# Reading a Predicted Interface: A Minibinder on GTP Pyrophosphokinase

The target is GTP pyrophosphokinase, possibly a single domain of it.

Target sequence: MTQNKVELAEKLSKESHQGQKYGPHDYFDYHIKGVVNSLIEHQFSEIYIITALLHDSVEDTPLTLDKIESIFGKEVRDAVDALTKRETETREEYLIRCSLNPIARVVKLHDAAFNAHNSHKENNQSRVDYYLQTMLAVSTAQDRLG

Starting binder, 80 residues: MRRRIPEEDFFELLEEIQKQLQNPDSSPEELEELLDEIDDFMEKYMPGDPDEDESKNSFLDRALFLAKAVVERKLRRLRQ

This is the structural model for those sequences.
């Protein structure tokens, strides 16, 4: 039952990212699964795993937030929404919104750490700094109205 | 056996790192205290030694190590 939902999220995520690359690597097998495996290593529960599997899927596929809600529930839907940057947002506005969702901020932390690690392997210090700042931004609680 | 990292404590550590990196008035003593706190956290929750067994290191371990290096660079600049 709940185990089947992780498998379904994997299937949807793999289909969404088919043909995409992360450097020389397949995007799903390397990046998405890398972030998911990091969450598993840190013993995060299924809701974090499903969210991480889906966190980049909404922008470019038929997969919608409404469909995510119908399959996985509102809590997953809201976390994926928080992880999906809107065209009208600055990076700062997006990261504040992401930081206010307790599932999304964890997923974003692991995503940024993955990207910082890979940027370091490529000797790209400006991208390392970019992703370290992402990690720091989602770690600072901020009120969008304050 | 890896302990679960206490996520709230980790977020608090990262928040303190951000505050010190953004503070133009940070003192060497404050940065040294922060480095000790980072080292204590890594010793307790990130037991993999990058030089001994990289299979035990997570992306968070390595990211915190990289953030530590940024703090160390700021400390070196303040001492020059």
């Amino acid at each position: 039952m709940t185990q089947n939902k992780v498998e379904l999220a994997e299937k949807l995520s793999k289909e969404s990212h088919q043909g995409q690359k992360y450097g020389p690597h397949d995007y799903f097998d390397y990046h998405i699964k890398g972030v998911v495996n990091s969450l598993i290593e840190h013993q995060f529960s299924e809701i974090y795993i499903i969210t991480a599997l889906l966190h980049d899927s909404v922008e470019d596929t038929p997969l919608t937030l409404d469909k995510i809600e119908s399959i996985f529930g509102k809590e997953v839907r809201d976390a994926v929404d928080a992880l999906t940057k809107r065209e009208t947002e600055t990076r700062e506005e997006y990261l504040i919104r992401c930081s206010l969702n307790p599932i999304a901020r964890v997923v974003k932390l692991h995503d940024a750490a993955f990207n910082a690690h890979n940027s370091h392997k490529e000797n790209n210090q400006s991208r390392v700094d970019y992703y370290l700042q992402t990690m720091l931004a989602v770690s600072t609680a901020q009120d969008r109205l304050g | 056996m890896r302990r679960r990292i206490p996520e709230e404590d980790f977020f608090e550590l990262l928040e303190e790192i951000q505050k010190q990196l953004q503070n133009p008035d940070s003192s060497p003593e404050e940065l040294e205290e922060l480095l000790d706190e980072i080292d204590d956290f890594m010793e307790k929750y990130m037991p993999g030694d990058p030089d001994e067994d990289e299979s035990k290191n997570s992306f968070l371990d390595r990211a915190l190590f990289l953030a530590k290096a940024v703090v160390e660079r700021k400390l070196r600049r303040l001492r020059q």

All structures and all effects on binding described here come from a prediction model; they are presumably reasonable guesses, not measured results.

## The third helix and the loop before it

Trial 1 makes the mutation D53S, in the loop that leads into the binder's helix 3. The calculation sees next to no change, so the starting design remains the working design. Neither the original aspartate nor the new serine holds a steady contact with the target. The one difference appears elsewhere: the binder's R62 loses its hydrogen bond to the target's H117. The swap removes a negative charge, but at a site that does not touch the target, which probably explains why so little happens.

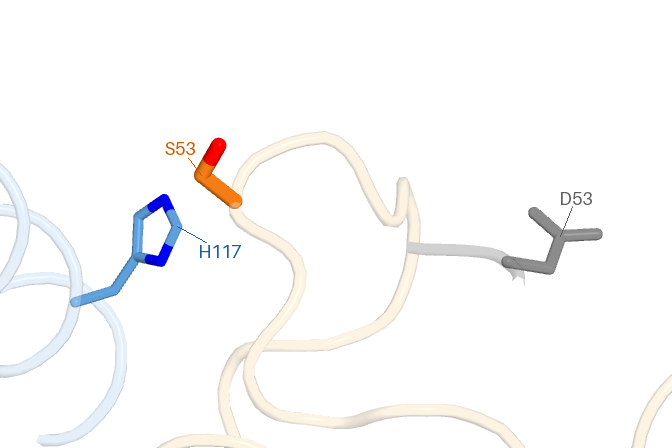
Close-up of D53S, with the old binder laid onto the new pose: the old side chain is gray, the new one orange, and the target's H117 blue. In every panel, a dashed line is a polar contact in that particular model; the text goes by what most predictions agree on, which may be fewer bonds.

Trial 2 moves into helix 3 with F59E. This mutation is strongly disfavored by the calculation, and F59 stays in the working design. Phenylalanine 59 lies against five target residues: G34, S38, A113, F114 and H117. With glutamate there, the model no longer settles on a reliable placement of the binder, so no new contacts can be read. A likely reason is that a negatively charged side chain is a poor substitute for an aromatic ring on a surface that includes A113 and F114.

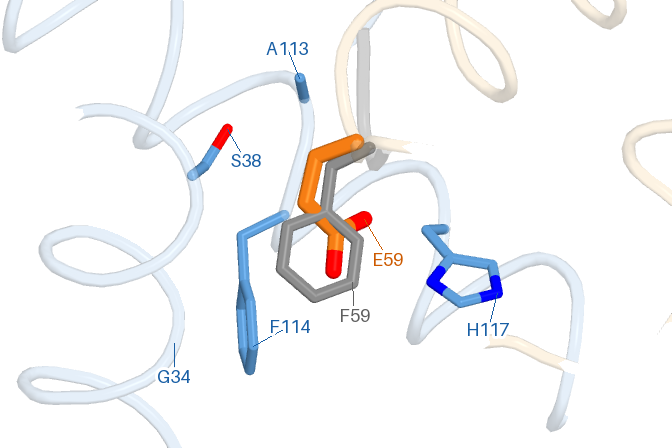
Close-up of F59E, with the target's G34, S38, A113, F114 and H117.

## The hydrophobic faces of helices 1 and 3

Trial 3 tests L21M, toward the end of helix 1. Predicted binding is about the same, and the mutation is not carried forward. Leucine 21 only grazes the target's L136, and methionine makes no steady contact at all. Both side chains are hydrophobic and of similar size, and the position seems to contribute little to begin with.

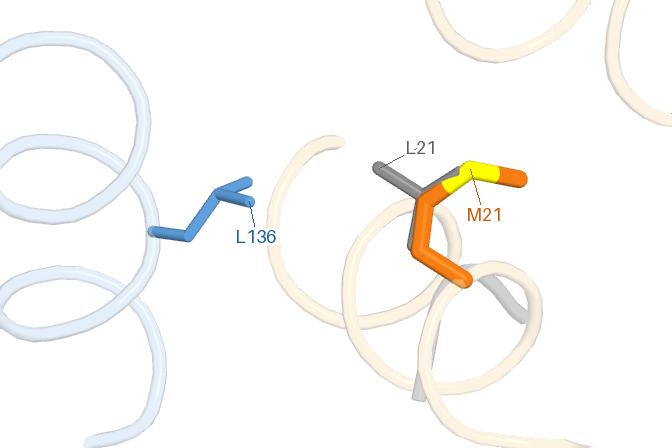
Close-up of L21M, with the target's L136.

Trial 4 combines L60M + L66V, both on helix 3. Together they are predicted to weaken binding, so both leucines stay. In the working design L60 packs against the target's H42, L109 and H110, while L66 packs against H120 and L132. Methionine 60 has no steady contact. Valine 66 keeps H120, loses L132, and picks up A116, H117 and V128. The whole binder also shifts: F59 gains L109 and H110, but I5 loses H42, F10 loses L109 and F11 loses R105. The new contacts evidently do not make up for the lost ones in the model's view, though the pair cannot show which mutation is responsible.

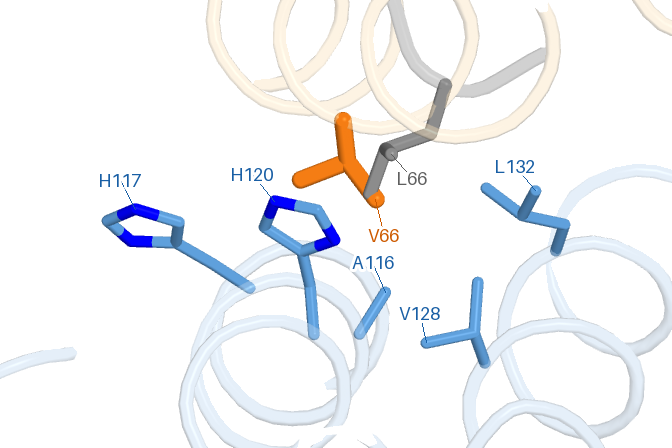
Close-up of L66V, from the pair L60M + L66V, with the target's A116, H117, H120, V128 and L132.

Trial 5 turns to the middle of helix 1 with F11N, which the calculation disfavors. The working design keeps its phenylalanine, which packs against the target's R105, V106, L109 and S139. Asparagine merely brushes L109 and S139. In addition, the binder's E15 now sits close to the target's D143, placing two negative charges near each other. Asparagine is smaller and more polar than phenylalanine, so it probably cannot cover the same hydrophobic surface.

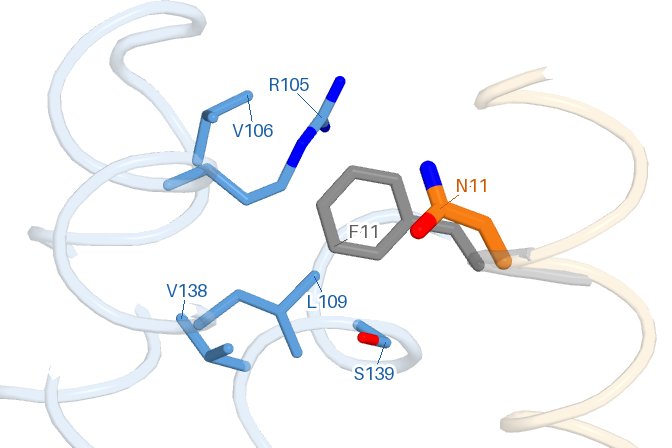
Close-up of F11N, with the target's R105, V106, L109, V138 and S139.

Trial 6 pairs E7D + I17Y, both on helix 1. Predicted binding drops sharply, and neither mutation is kept. Before the change, E7 packs against the target's F44 and I17 against its L136. Afterward the model finds no dependable pose, which leaves no contacts to compare. Tyrosine is much bulkier than isoleucine and may not fit against L136, but E7D changes at the same time, so the blame cannot be assigned.

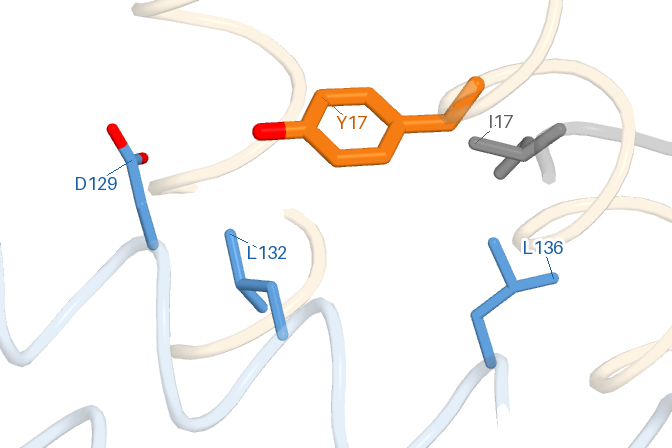
Close-up of I17Y, from the pair E7D + I17Y, with the target's D129, L132 and L136.

## The polar edge

Trial 7 joins Q18R, on helix 1, with K56P, at the start of helix 3. The pair is favored by the calculation, and both mutations enter the working design. Glutamine 18 packs on the target's L136 and hydrogen-bonds to T140; arginine 18 keeps the packing but loses the hydrogen bond. Lysine 56 has no steady contact, whereas proline 56 packs against N37 and S38. Around them, E15 trades its packing on T140 for a hydrogen bond from its backbone to S139, R62 adds packing on H120, and S58 loses its hydrogen bond to H42. The compact, rigid proline may rest against the target more readily than a long, flexible lysine, although the gain belongs to the pair.

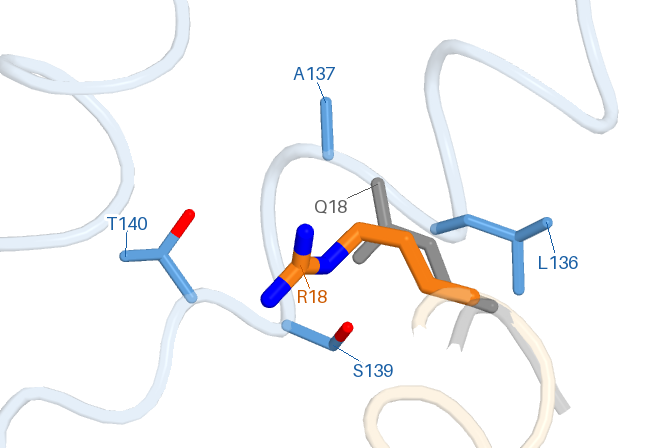
Close-up of Q18R, from the pair Q18R + K56P, with the target's L136, A137, S139 and T140.

Trial 8 starts from that improved design and tries I17V + R62Q. The two together are predicted to weaken binding, and the working design is unchanged. Valine 17 still packs on the target's L136. At position 62, on helix 3, arginine packs on both H117 and H120; glutamine packs on H117 and forms a hydrogen bond with it, but no longer reaches H120. Glutamine is shorter than arginine and carries no charge, which may account for the lost contact. How much the trimmed side chain at 17 adds to the penalty is unknown.

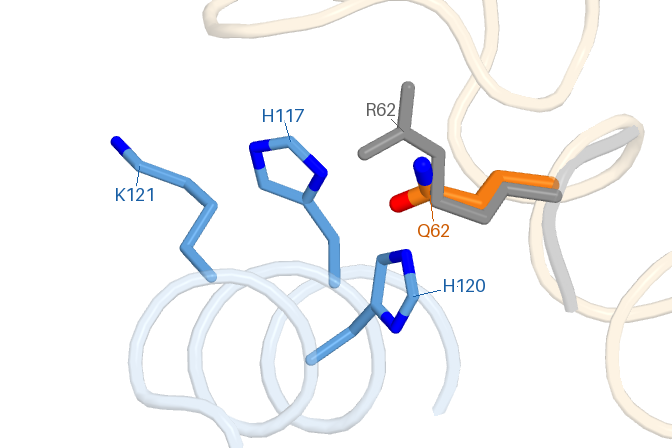
Close-up of R62Q, from the pair I17V + R62Q, with the target's H117, H120 and K121.

Trial 9 makes three mutations at once: E7S on helix 1, D51L in the loop before helix 3, and N57H near the start of helix 3. The set is predicted to strengthen binding, and all three are carried forward. Serine 7 gives up the packing of E7 on the target's F44 and only skims F44 and V106. Residue 51 grazes H120 both before and after. Histidine 57 keeps the packing on E41 that asparagine had, and its backbone now hydrogen-bonds to H42. Histidine can carry a positive charge, which would suit a neighbor as acidic as E41. That is only a suggestion, since the three mutations are never separated.

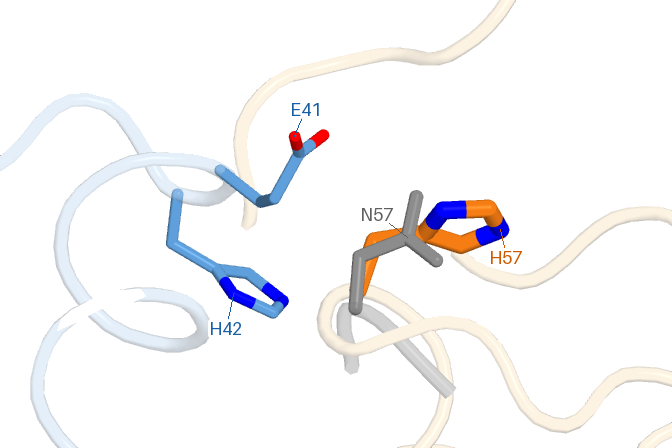
Close-up of N57H, from the set E7S + D51L + N57H, with the target's E41 and H42.

Trial 10 returns to position 62 with R62K alone. The calculation favors it, and lysine 62 joins the working design. Arginine here hydrogen-bonds to the target's H117 and packs on it. Lysine does both of these things with H117 and with H120 as well. Since both side chains are positively charged, charge alone cannot explain the gain; lysine's slimmer end may simply settle better beside the two histidines.

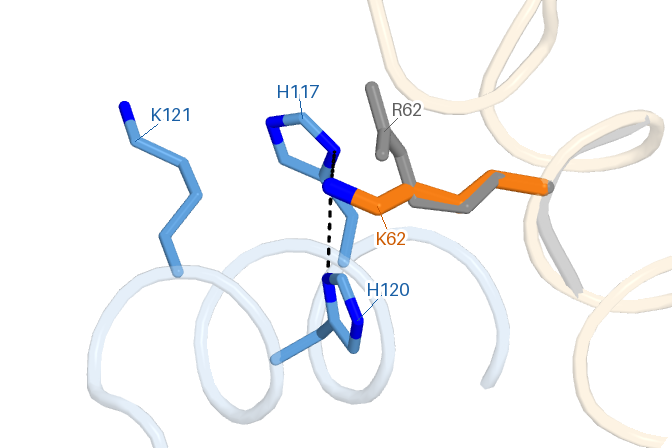
Close-up of R62K, with the target's H117, H120 and K121.

## Back to the hydrophobic contacts

Trial 11 combines S7K + L14I on helix 1 with A63V on helix 3. Predicted binding falls steeply, and all three are dropped. In the working design S7 barely meets the target's F44, L14 packs on M135 and L136, and A63 packs on A113 and M135. With the mutations in place, the model offers no trustworthy pose. Valine is larger than alanine and may crowd the surface at A113 and M135, but the other two changes could matter just as much.

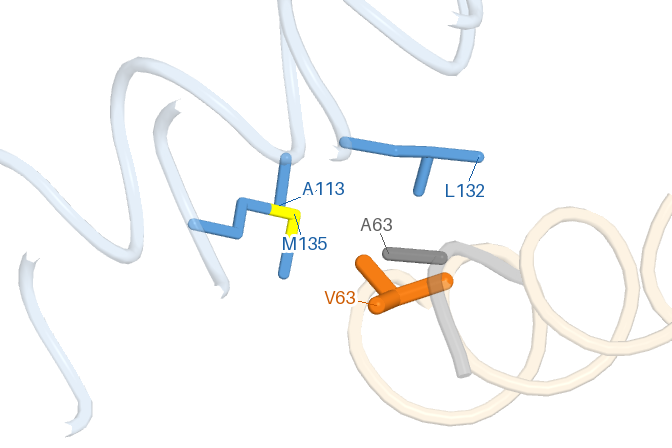
Close-up of A63V, from the set S7K + L14I + A63V, with the target's A113, L132 and M135.

Trial 12 revisits position 59 with F59V. This, too, is strongly disfavored, and the phenylalanine stays. Valine still packs on the target's A113, F114 and H117 but loses S38. The damage extends to neighbors: the binder's E54 loses its packing on H117 and its salt bridge with K121, and the backbone of P56 loses its hydrogen bond to S38. Valine is hydrophobic but small and not aromatic, so being hydrophobic is apparently not enough at this position.

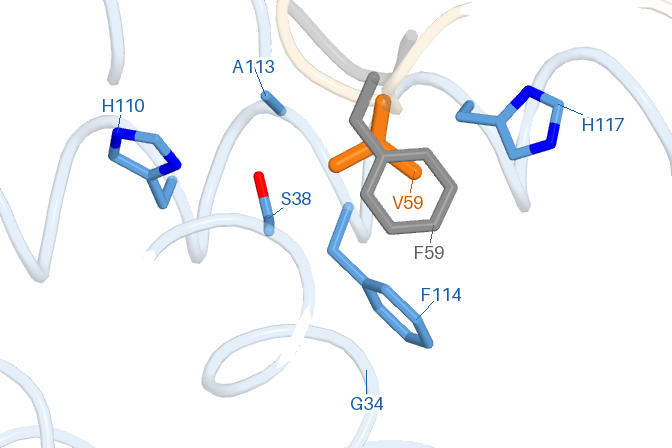
Close-up of F59V, with the target's G34, S38, H110, A113, F114 and H117.

Trial 13 pairs F10Y, on helix 1, with L78V, near the far end of helix 3. The pair is predicted to weaken binding, so the working design stands. Tyrosine 10 keeps the packing on the target's L109 and adds M135, and L66 gains V128. Against that, I5 loses H42, the backbone of E15 loses S139, and E54 loses H117. Residue 78 has no steady contact in either version. Tyrosine's added hydroxyl may be unwelcome beside hydrophobic L109 and M135, though L78V has not been ruled out as a contributor.

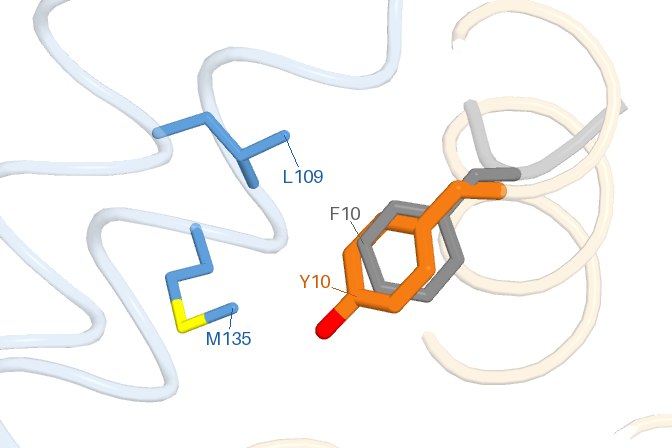
Close-up of F10Y, from the pair F10Y + L78V, with the target's L109 and M135.

Trial 14 tests L66V by itself. It is predicted to weaken binding by a large margin, and L66 is retained. Leucine packs on the target's H120 and L132; valine keeps L132 but exchanges H120 for V128. The binder's F59 gains G34 and A67 gains L132, while L14 loses M135 and the backbones of E15 and P56 lose their hydrogen bonds to S139 and S38. Valine is shorter than leucine and probably fills this site less well.

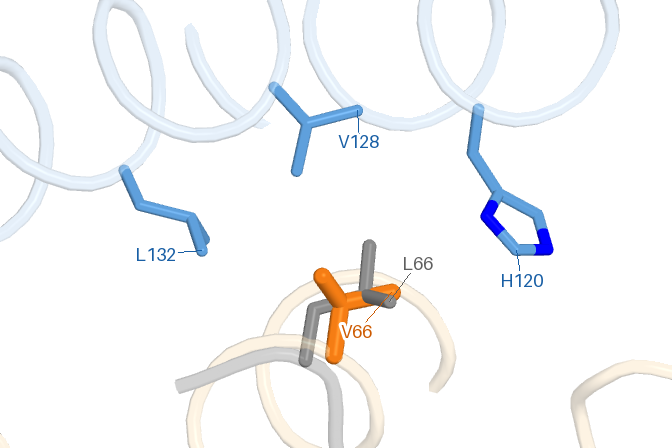
Close-up of L66V, with the target's H120, V128 and L132.

Trial 15 makes L14M + A69R, on helices 1 and 3. The calculation disfavors the pair, and neither is adopted. Methionine 14 still packs on the target's M135 and L136, just as leucine does. Arginine 69 introduces a glancing touch on H120, where alanine has no steady contact, while K62 loses both its hydrogen bond to H120 and its packing there. P56 and H57 gain contacts with S38 and E41, but the backbone of E15 lets go of S139. Two positive side chains may compete for the same histidine, although the effect of L14M cannot be separated out.

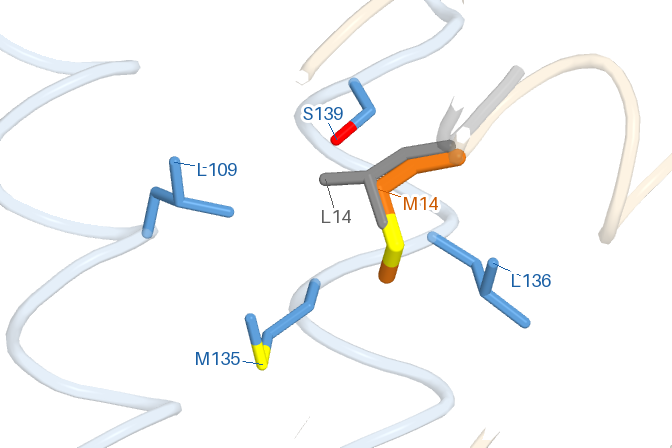
Close-up of L14M, from the pair L14M + A69R, with the target's L109, M135, L136 and S139.

Trial 16 changes the loop before helix 1 with I5L. Predicted binding drops by a large margin, and isoleucine 5 stays. Isoleucine packs on the target's H42, which leucine hardly meets. L51 gains packing on H120, but the backbone of E15 loses S139, and E54 loses both its packing on H117 and its salt bridge with K121. The two side chains are equal in size and similar in hydrophobicity, differing mainly in branching, so the contacts do not fully explain so large a drop.

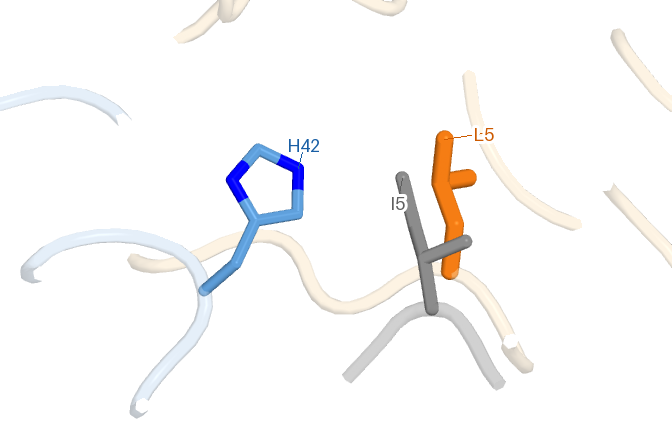
Close-up of I5L, with the target's H42.

The overall best is therefore the design reached in trial 10, carrying E7S, Q18R, D51L, K56P, N57H and R62K. It is predicted to bind far more strongly than the starting design.

Final binder: MRRRIPSEDFFELLEEIRKQLQNPDSSPEELEELLDEIDDFMEKYMPGDPLEDESPHSFLDKALFLAKAVVERKLRRLRQ

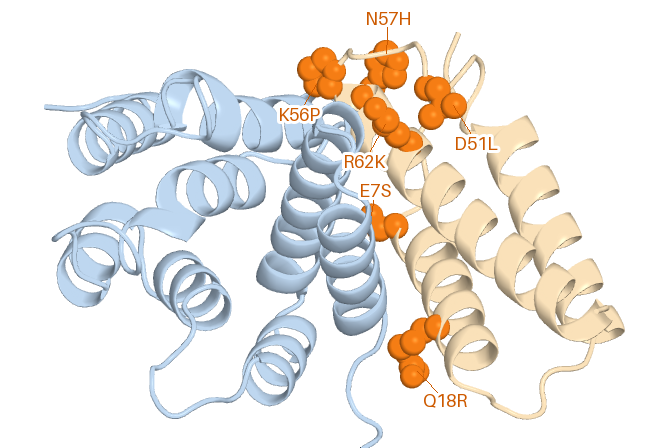
The whole final complex, with the target in pale blue, the binder in pale orange, and the side chains that differ from the start as orange spheres.

## What this target wants from a binder

The predictions favor a hydrophobic center supplied by helices 1 and 3. The clearest requirement is an aromatic side chain at 59, against the target's S38, A113, F114 and H117: both a charged and a smaller hydrophobic replacement carry a large predicted cost. Phenylalanine at 11 and leucine at 66 are also supported by mutations tested alone, as is isoleucine at 5 beside H42. Keeping F10, L14, I17, L60 and A63 is the cautious choice, but they were changed only alongside other residues, so their individual weight is uncertain.

Around that center, the predictions favor a positive side chain at 62 that can reach both H117 and H120, with lysine ahead of arginine. Proline at 56 and histidine at 57 bring contacts with N37, S38, E41 and H42, though each arrived with other mutations. E54 was never mutated, but its salt bridge with K121 is worth preserving, since it is missing in two of the strongly disfavored variants.

What to avoid is charge or small polar groups in the hydrophobic center, and trimming its large side chains. Positions 21 and 53 look tolerant of the one change tried at each, which makes them less promising places to look for a predicted gain.